# Design review: a minibinder against a HicB-like antitoxin protein

The target is a HicB-like antitoxin of toxin-antitoxin system domain-containing protein from Lactobacillales; the sequence used may be a single domain of it.

Target sequence: MNPITKIWRRKMKKRLVVYPAIFDDSENKKGVYSVEFPDVPDALTYGNSLAEALDRAPEALGLSLYELENLPDPSDINDIRKKNPQAIVNLVSVDLEKIRLTVKVPYVRKNTTLPADIAQQAEERNINFSETLLEGLKQKLKP

Starting binder, a minibinder of 79 residues: MSEPQKVLVRKRKRKLDEPFEEVSKSDDPEKRREALEAAEAALAALDRLEAKLGISEREFVAELKDVWREFIRQLKELQ

Predicted complex (target, then binder):
């Protein structure tokens, strides 16, 4: 296999799956949607709007499935709609290979030094230094 | 935990009632084993997810894990 074909195949390598999801705001404030997958009980999320719920659903699905070798069979969406007549029931797709690649981020150790008074205050408040550093770096790395 | 996350925990807990009743009525060891395997798989998936989340999401996942642990406990007590 030549290098160009290998690169092309890697960019096109996908593991697309599709499952029905239930979007329901009846138990939240109007417009705040719970998202559940009948076939993937641990795949759960919500959105503060339908658009946000739709946007977050693929990642929730993918995080639950990407490590599985034997995927659950998807239910028939029409059967799900019959059981949930007051909810929005849509198909949700996700690329499990994309999820797998984004989750496999290696961690490295970085030593740092802080002013003693700031470090003491952070410890007294049980602030996680690594999580705080990561959040700060993510903010600065935004385009 | 946010209010929508509390709603999701309640909805999951409620949705386990029907599968439990089906297994309980059947008195079929195969159905109980299958339900246990599925519940253990869901719990294992939540364990993997918990390791990757921030503090507020970890509380939500922990509550979901407790729902599945209680379901497993109830299934094991069927005799």
């Amino acid at each position: 296999m030549n290098p160009i074909t290998k690169i092309w195949r890697r960019k096109m390598k996908k593991r697309l799956v599709v499952y029905p999801a239930i979007f329901d705001d009846s138990e939240n404030k109007k417009g705040v949607y719970s998202v559940e997958f009948p076939d993937v009980p641990d795949a759960l999320t919500y959105g503060n709007s339908l658009a946000e719920a739709l946007d977050r659903a693929p990642e929730a699905l993918g995080l639950s499935l990407y490590e599985l070798e034997n995927l659950p069979d998807p239910s028939d969406i029409n059967d799900i709609r019959k059981k949930n007549p007051q909810a929005i029931v849509n198909l949700v797709s996700v690329d499990l290979e994309k999820i797998r690649l984004t989750v496999k981020v290696p961690y490295v150790r970085k030593n740092t030094t802080l002013p003693a008074d700031i470090a003491q205050q952070a410890e007294e408040r049980n602030i996680n230094f690594s999580e705080t550093l990561l959040e700060g770096l993510k903010q600065k790395l935004k385009p | 935990m946010s209010e929508p996350q509390k709603v999701l925990v309640r909805k999951r807990k409620r949705k386990l009632d029907e599968p439990f009743e089906e297994v309980s009525k059947s008195d079929d060891p195969e159905k109980r084993r299958e339900a246990l395997e599925a519940a253990e798989a869901a719990l294992a998936a939540l364990d993997r997810l918990e390791a990757k989340l921030g503090i507020s999401e970890r509380e939500f996942v922990a509550e979901l894990k407790d729902v599945w642990r209680e379901f497993i406990r109830q299934l094991k007590e069927l005799q």

Everything below, structures and outcomes alike, is computed by a prediction model, and none of it has been checked at the bench.

## R14Y

The mutation replaces Arg14, in the binder's first helix, with tyrosine. The R14Y variant's engagement with the target likely fades, and the predicted drop is large. In the baseline, here the starting design, Arg14 forms a salt bridge with the target's Glu27, a pairing of opposite charges. Tyrosine is large and aromatic but carries no positive charge, so it cannot replace that pairing, which may be why the variant suffers. The model does not settle on a trustworthy placement for this variant, so its new contacts cannot be read. The baseline keeps Arg14.

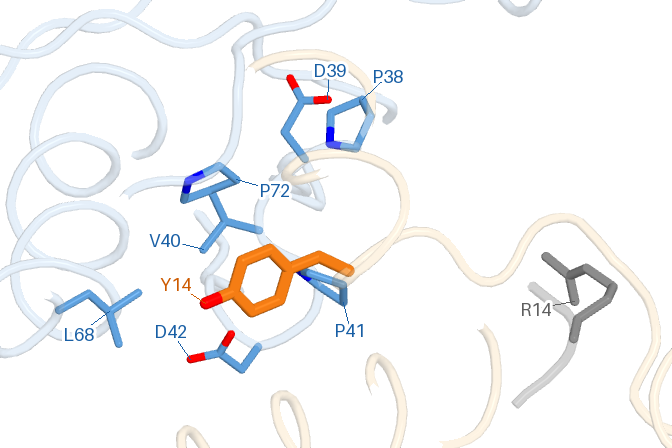
R14Y, with the variant laid onto the earlier design's pose: old side chain gray, new one orange, and target residues including Pro41, Asp42 and Leu68 blue. Only one of the repeated predictions is pictured each time, with dashes for its possible hydrogen bonds; the text follows the consensus of the predictions, so the two can differ.

## V7I and R14Q

Two mutations in the first helix come together: Val7 becomes isoleucine and Arg14 becomes glutamine. Looking at the pair, the predicted call is that it reduces binding, by a wide margin. Ile7 keeps its predecessor's place against the target's Glu27 and Asn28, so that swap changes little that is visible. Gln14 is polar but uncharged, and it holds no steady contact with the target where Arg14 pairs with Glu27. The binder's Lys11 also loses its salt bridge with Glu27 and its contact with Ser34. Weaker charge pairing around Glu27 is a plausible reason, though the two mutations are not separated. The baseline is unchanged.

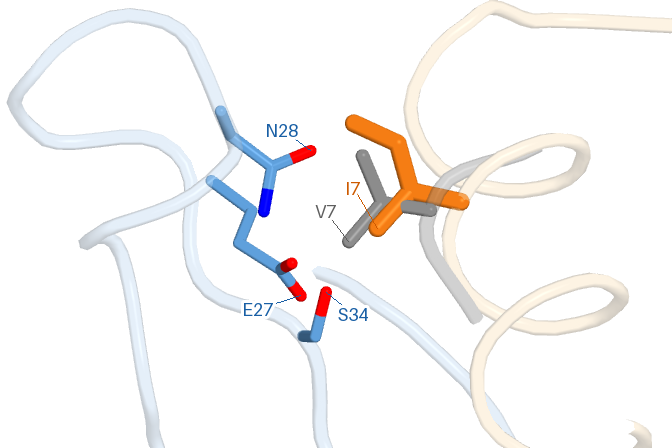
V7I, drawn with the target's Glu27, Asn28 and Ser34.

## R14Y and I55Q

Tyrosine appears at position 14 again, now alongside I55Q in the third helix. The consequence of this pair for complex formation with the target is a large predicted loss. Ile55 has no steady contact with the target in the baseline, so there is no interface role for glutamine to inherit or spoil. R14Y already gives a large predicted loss by itself, again with the Glu27 salt bridge at stake, so it could account for this result without help from I55Q. Once more the predicted placement is too uncertain to read contacts from, and any separate effect of Gln55 stays hidden. The baseline stands.

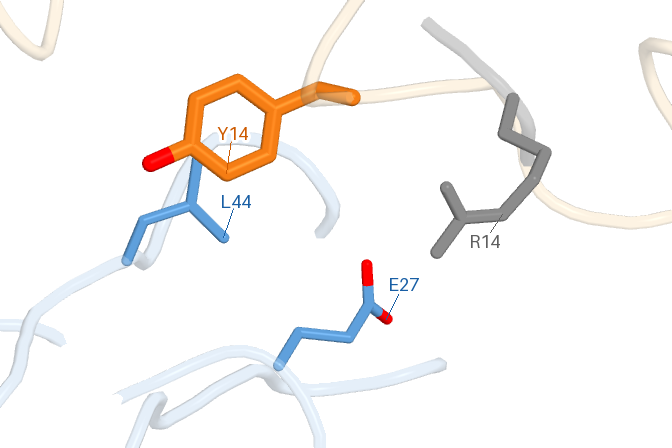
R14Y, with the variant laid onto the earlier design's pose, drawn with the target's Glu27 and Leu44.

## S2H and K15H

Ser2, in the loop before the first helix, and Lys15, within that helix, both become histidine. The S2H and K15H variant's engagement with the target likely remains steady. Residue 2 makes only a passing contact with the target's Tyr46, before and after. The larger change is at position 15, where lysine's salt bridge with the target's Glu36 gives way to a slight touch from histidine, which is mostly uncharged at neutral pH. The loss may be tolerated because the binder's Lys11 also pairs with Glu36. With no predicted advantage, neither mutation is carried forward.

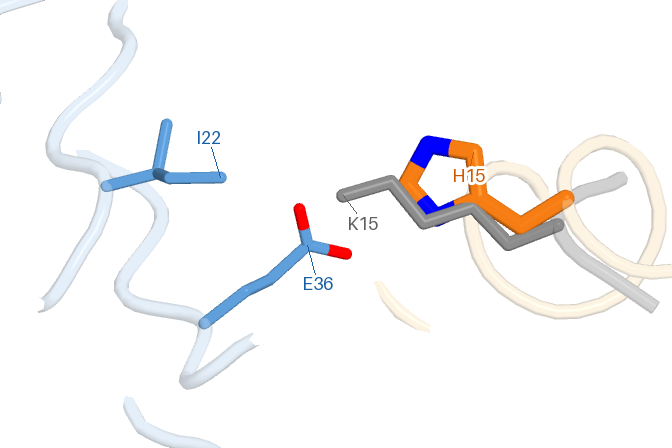
K15H, drawn with the target's Ile22 and Glu36.

## A45G

Ala45 sits in the second helix, where its small side chain rests against the target's Asp42. Here it becomes glycine, which has no side chain beyond a hydrogen. Looking at A45G, the predicted call is that it enhances binding, a plain improvement. The contacts do not explain why. Gly45 only grazes Asp42, the binder's Leu8 loses its contact with the target's Leu44, and Arg12 loses a hydrogen bond to the backbone of Pro41. On paper the interface is thinner, yet the variant is favored. The mutation is carried forward, and the baseline now has Gly45.

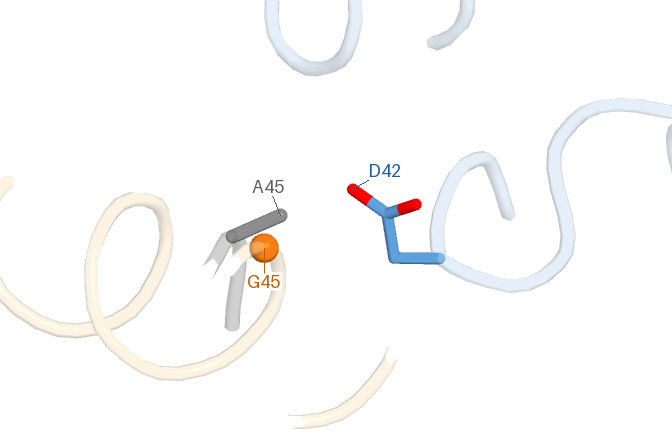
A45G, drawn with the target's Asp42.

## K15L, G45Y and L46Y

Three mutations arrive at once: Lys15 becomes leucine in the first helix, while Gly45 and Leu46, neighbors in the second, both become tyrosine. The consequence for complex formation with the target is a large predicted loss, even though several contacts increase. Tyr45 reaches Asp42, Leu63 and Ser64 on the target, and Tyr46 stays against Asp42 while adding a hydrogen bond to its backbone. Arg12 and Arg48 gain contacts too. Against that, Leu15 gives up the salt bridge with Glu36, Leu8 leaves Glu36, Lys11 loses some of its contact with Glu27, and Leu49 loses Leu63. Two bulky rings side by side may crowd this edge of the interface, but the trial does not show which mutation does the damage. The baseline keeps Lys15, Gly45 and Leu46.

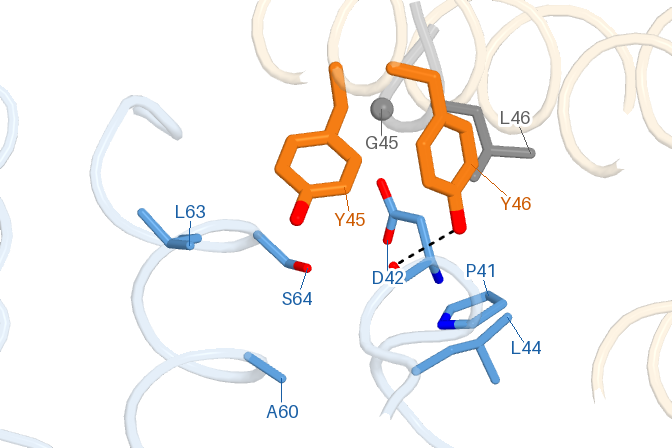
G45Y and L46Y, drawn with target residues including Asp42, Leu63 and Ser64.

## E3S

Glu3, near the start of the first helix, becomes serine, trading a negative charge for a small polar group. The E3S variant's engagement with the target likely fades, with a large predicted drop. That size is surprising, because Glu3 has only a fleeting contact with the target's Asn28, and Ser3 has none. Elsewhere Leu8 regains Leu44, while Leu49 loses its contact with Leu63. These shifts are too modest to explain the result, so the cause remains open. The baseline retains Glu3.

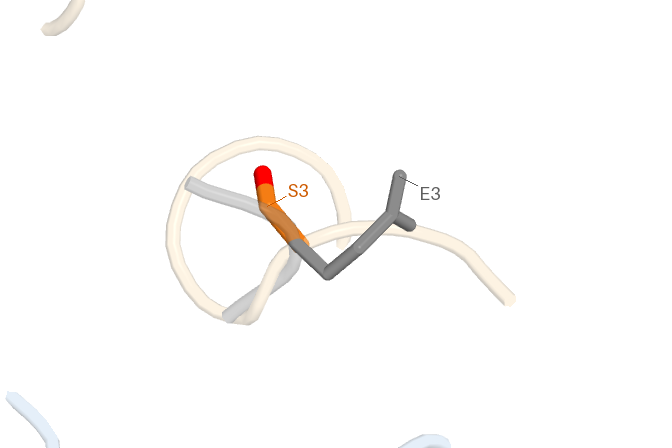
E3S, with no target residue close enough to be drawn.

## K11R

Lys11 lies in the middle of the first helix's contact surface, facing an acidic patch on the target. It pairs with Asp24, Glu27 and Glu36, and here it becomes arginine. Looking at K11R, the predicted call is that it does nothing to binding. Arg11 keeps all three salt bridges and lies closely along the same three acidic residues, though it gives up lysine's contact with Ser34. Both side chains are long and positively charged, which probably explains why they are interchangeable here. The baseline keeps Lys11.

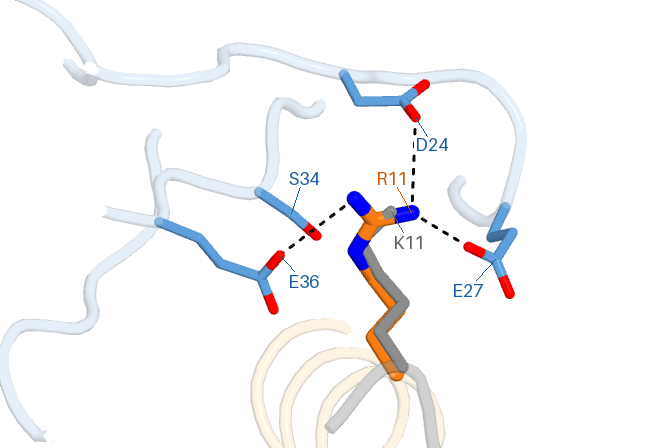
K11R, drawn with the target's Asp24, Glu27, Ser34 and Glu36.

## S2L, R48M and R58V

This variant changes Ser2 to leucine in the leading loop, Arg48 to methionine in the second helix and Arg58 to valine in the third. The consequence for complex formation with the target is a large predicted loss. Arg58 has no steady target contact, and neither does Val58. Leu2 loses the faint touch on Tyr46. The clearest change is at position 48, where arginine's salt bridge with the target's Glu67 is replaced by methionine lying against Tyr66 and Glu67. Swapping a charge pair for uncharged contact beside an acidic residue may be part of the cost, but the three mutations are never separated. None is adopted.

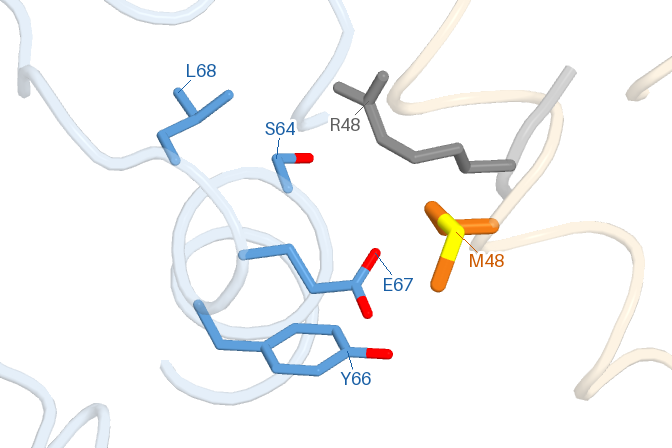
R48M, drawn with the target's Ser64, Tyr66, Glu67 and Leu68.

## P4A, K52L and I55L

Pro4 becomes alanine in the first helix, Lys52 becomes leucine in the second and Ile55 becomes leucine in the third. The combined variant's engagement with the target likely fades, a plain drop rather than a large one. Ala4 keeps Tyr46 but loses Val32. Lys52 sits against Tyr66 and Val103 and pairs with Glu67, whereas Leu52 makes only light contact with Leu63, Tyr66 and Val103. Residue 55 has no steady contact either way. Thinner contact at positions 4 and 52 is a reasonable suspect, without showing which matters more. The baseline stays as it is.

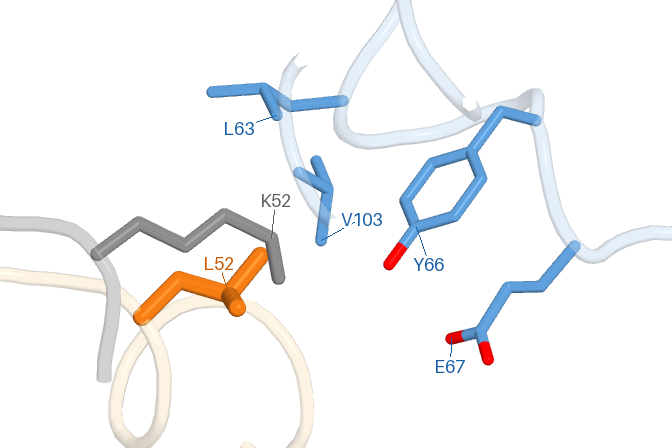
K52L, drawn with the target's Leu63, Tyr66, Glu67 and Val103.

## A42T and K52I

Both mutations fall in the second helix: Ala42 becomes threonine and Lys52 becomes isoleucine. Looking at the pair, the predicted call is that it enhances binding, a plain improvement. Ala42 only brushes the target's Pro41 and Asp42, while the larger Thr42 rests firmly against both. Ile52 gives up lysine's salt bridge with Glu67 and its contact with Tyr66, but holds on to Val103. One nonpolar side chain against another may suit that spot. Since the mutations come together, the gain cannot be assigned to either. Both are carried forward, joining Gly45 in the baseline.

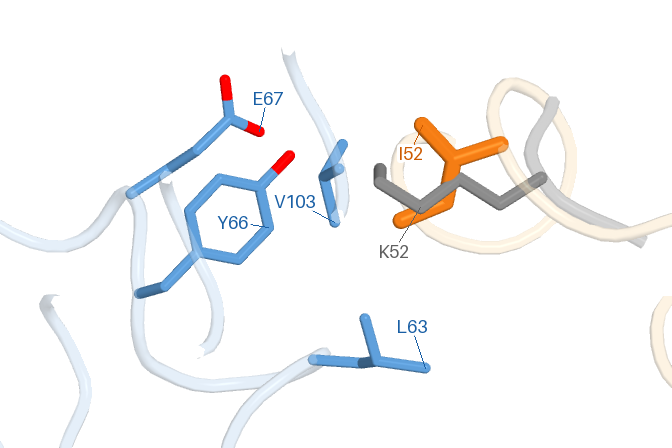
K52I, drawn with the target's Leu63, Tyr66, Glu67 and Val103.

## I52R

Position 52 changes alone this time, from isoleucine to arginine. The consequence of I52R for complex formation with the target is a plain predicted loss. Arg52 still lies against Val103, but it forms no salt bridge with Glu67, and Leu49 loses its contact with Asp42. A likely reason is that a charged side chain is a poorer match than isoleucine for nonpolar Val103, especially when its charge finds no partner. The baseline keeps Ile52.

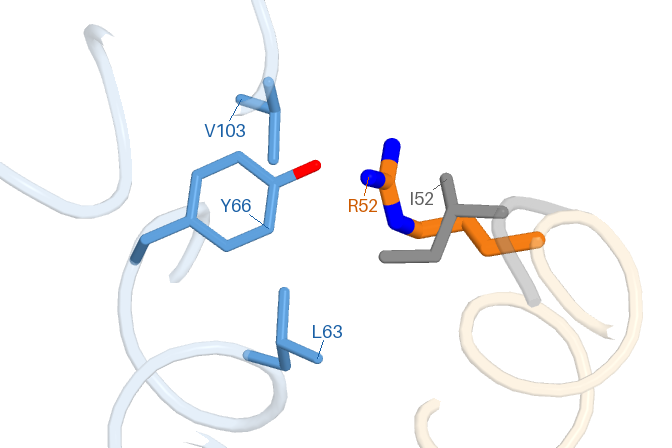
I52R, drawn with the target's Leu63, Tyr66 and Val103.

## R48M, L49F and E57R

Arg48 becomes methionine and Leu49 phenylalanine, side by side in the second helix, while Glu57 in the third becomes arginine. The triple variant's engagement with the target likely fades, and the predicted drop is large. Met48 settles against Glu67, which Arg48 only skims in this baseline. Phe49 keeps Asp42 and Leu63 and adds Ala60, so contact grows there. Position 57 looks less favorable: Glu57 lies near the target's Arg56, and Arg57 brings a second positive charge close to it. That repulsion may contribute, though the trial cannot isolate it. All three mutations are left behind.

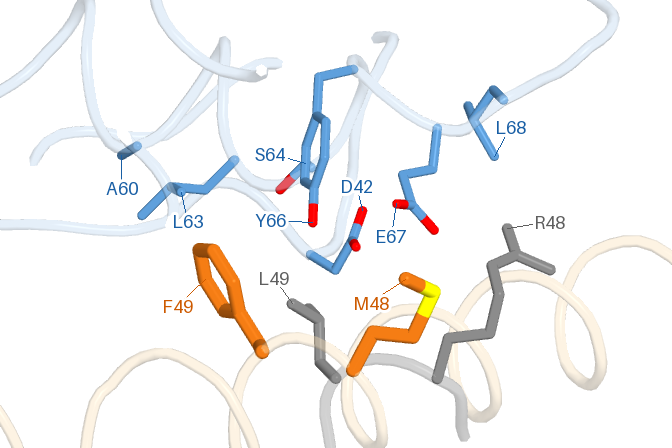
R48M and L49F, drawn with target residues including Asp42, Ala60, Leu63 and Glu67.

## R12K

Arg12, in the first helix, forms a salt bridge with the target's Glu36 in the current baseline. Here it becomes lysine. Looking at R12K, the predicted call is that it does nothing to binding. Lys12 rests against Leu44 instead of pairing with Glu36, and Lys11 loses its salt bridge with Glu27 and its contact with Ser34. The Glu36 pairing at position 12 may be dispensable because Lys11 and Lys15 also serve that residue. The baseline retains Arg12.

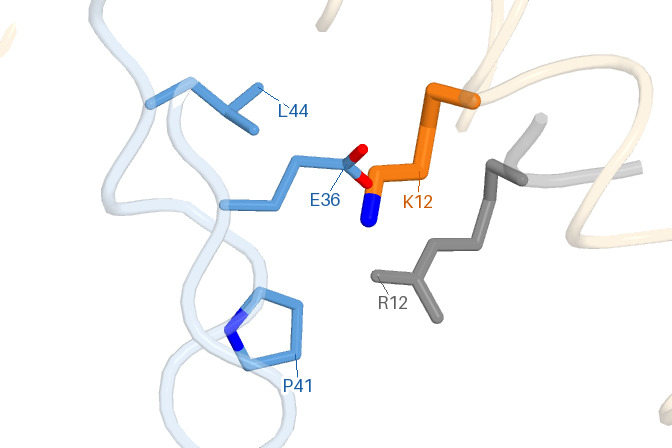
R12K, drawn with the target's Glu36, Pro41 and Leu44.

## R14V

Arg14 becomes valine, a compact nonpolar residue. The consequence of R14V for complex formation with the target is a large predicted loss. Valine has no charge to offer Glu27, so the salt bridge cannot form, and this probably underlies the drop. The model again gives no reliable placement, so replacement contacts cannot be described. The baseline keeps Arg14.

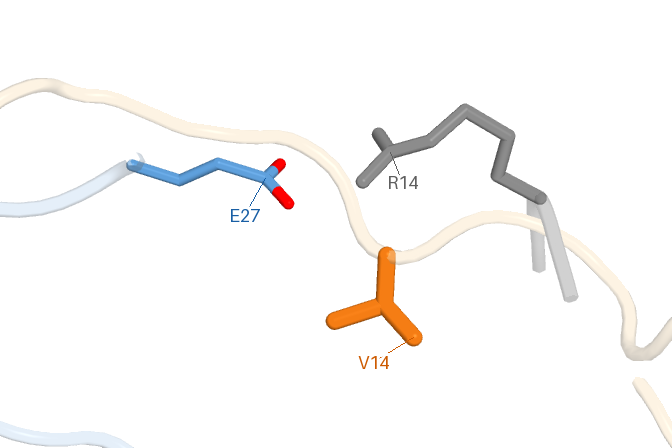
R14V, with the variant laid onto the earlier design's pose, drawn with the target's Glu27.

## R12V, E40R and I55P

Arg12 becomes valine in the first helix, Glu40 becomes arginine in the second and Ile55 becomes proline in the third. The variant's engagement with the target likely intensifies, a plain improvement. Val12 gives up the salt bridge with Glu36 and rests against Leu44, a nonpolar pairing that may help. Positions 40 and 55 have no steady target contact before or after, so any effect they have would have to be indirect. The trial does not divide the credit. All three mutations enter the baseline.

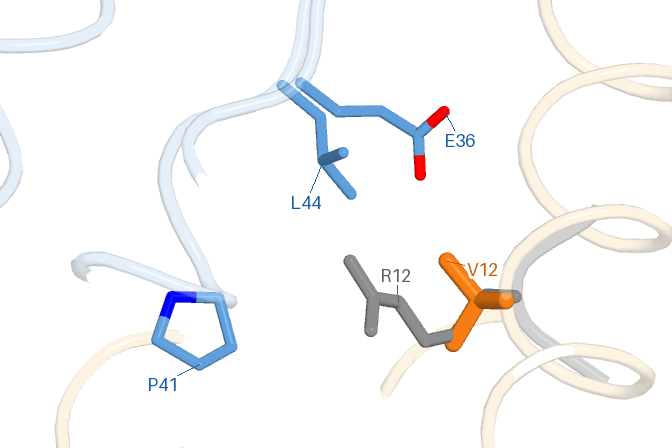
R12V, drawn with the target's Glu36, Pro41 and Leu44.

## L64E

Leu64, in the third helix, rests against the target's Leu44. Here it becomes glutamate. Looking at L64E, the predicted call is that it reduces binding, by a wide margin. Placing a negative charge where two leucines meet removes a nonpolar contact and offers the charge no obvious partner, which likely explains the drop. No dependable placement emerges for the variant. The baseline keeps Leu64.

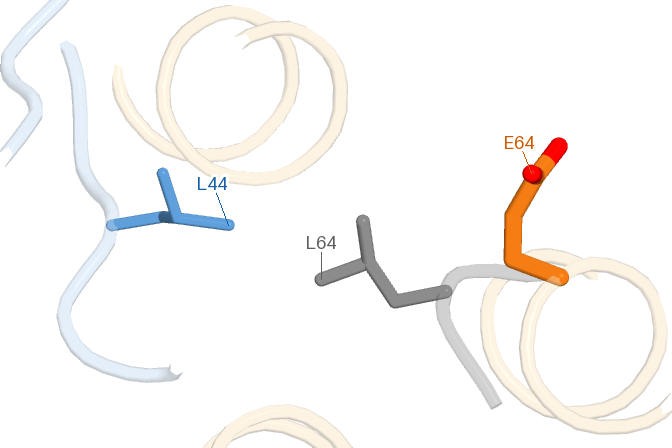
L64E, with the variant laid onto the earlier design's pose, drawn with the target's Leu44.

## T42K and I52Q

Thr42 becomes lysine and Ile52 becomes glutamine, both in the second helix. The consequence for complex formation with the target is a large predicted loss, despite new polar contacts. Lys42 stays against Pro41 and forms a salt bridge with Asp42, while Gln52 keeps Val103 and adds a hydrogen bond to Tyr66. Arg48 also pairs with Glu67, and Leu8 gains Tyr46, but Leu49 loses Asp42. Polar glutamine may suit Val103 less well than isoleucine, though the two mutations are not separated. Neither is carried forward.

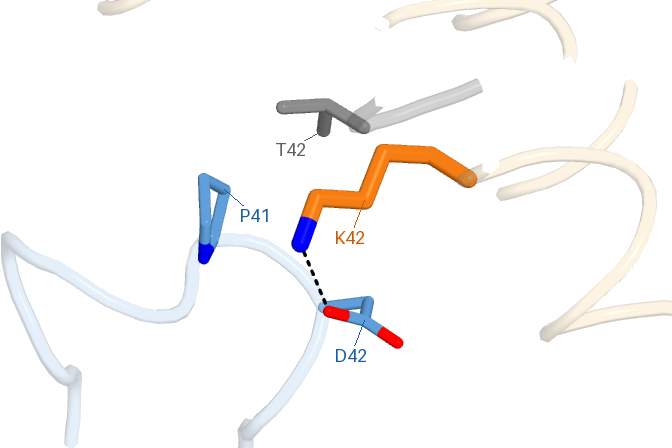
T42K, drawn with the target's Pro41 and Asp42.

## The final design

The best design overall is the last baseline, carrying R12V, E40R, A42T, A45G, K52I and I55P. It is predicted to be far better than the starting design.

Final binder sequence: MSEPQKVLVRKVKRKLDEPFEEVSKSDDPEKRREALEAARATLAGLDRLEAILGPSEREFVAELKDVWREFIRQLKELQ

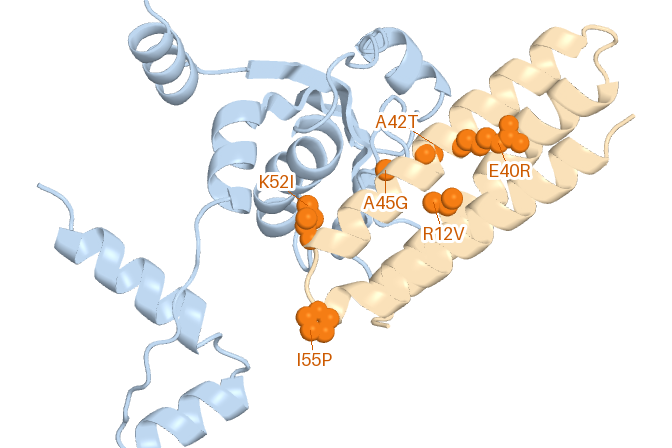
The whole final complex, with the target pale blue, the binder pale orange, and the side chains that differ from the start shown as orange spheres.

## What this target wants from a binder

The predictions favor a first helix that brings positive charge to the target's acidic patch of Asp24, Glu27 and Glu36. Position 14 is the strictest: arginine pairs with Glu27, and tyrosine or valine alone brings a large predicted loss, as does glutamine alongside V7I. Position 11 needs a long, positive side chain, and lysine and arginine serve equally. Position 15 is more forgiving, since histidine there, together with S2H, costs nothing noticeable.

Around Leu44 and Val103 the preference is for nonpolar side chains. Leu64 should stay free of negative charge. At position 52, isoleucine is predicted to beat arginine in a direct comparison; its advantage over lysine is seen only together with A42T. Valine at position 12 belongs to a favored trio, so its own share is unproven.

Near Asp42, the predictions favor glycine over alanine at position 45, for reasons the contacts do not reveal, and threonine at position 42 as part of a favored pair. Tyrosines at 45 and 46 and methionine at 48 appear only in losing combinations, so they call for caution rather than a firm ban. Glu3 is worth keeping despite its slight contact.

The broadest caution is against counting contacts. Some variants gain them and are still predicted to bind worse, while A45G loses them and is predicted to bind better. Matching charge to charge and nonpolar to nonpolar is the better guide, and testing mutations singly shows which one matters.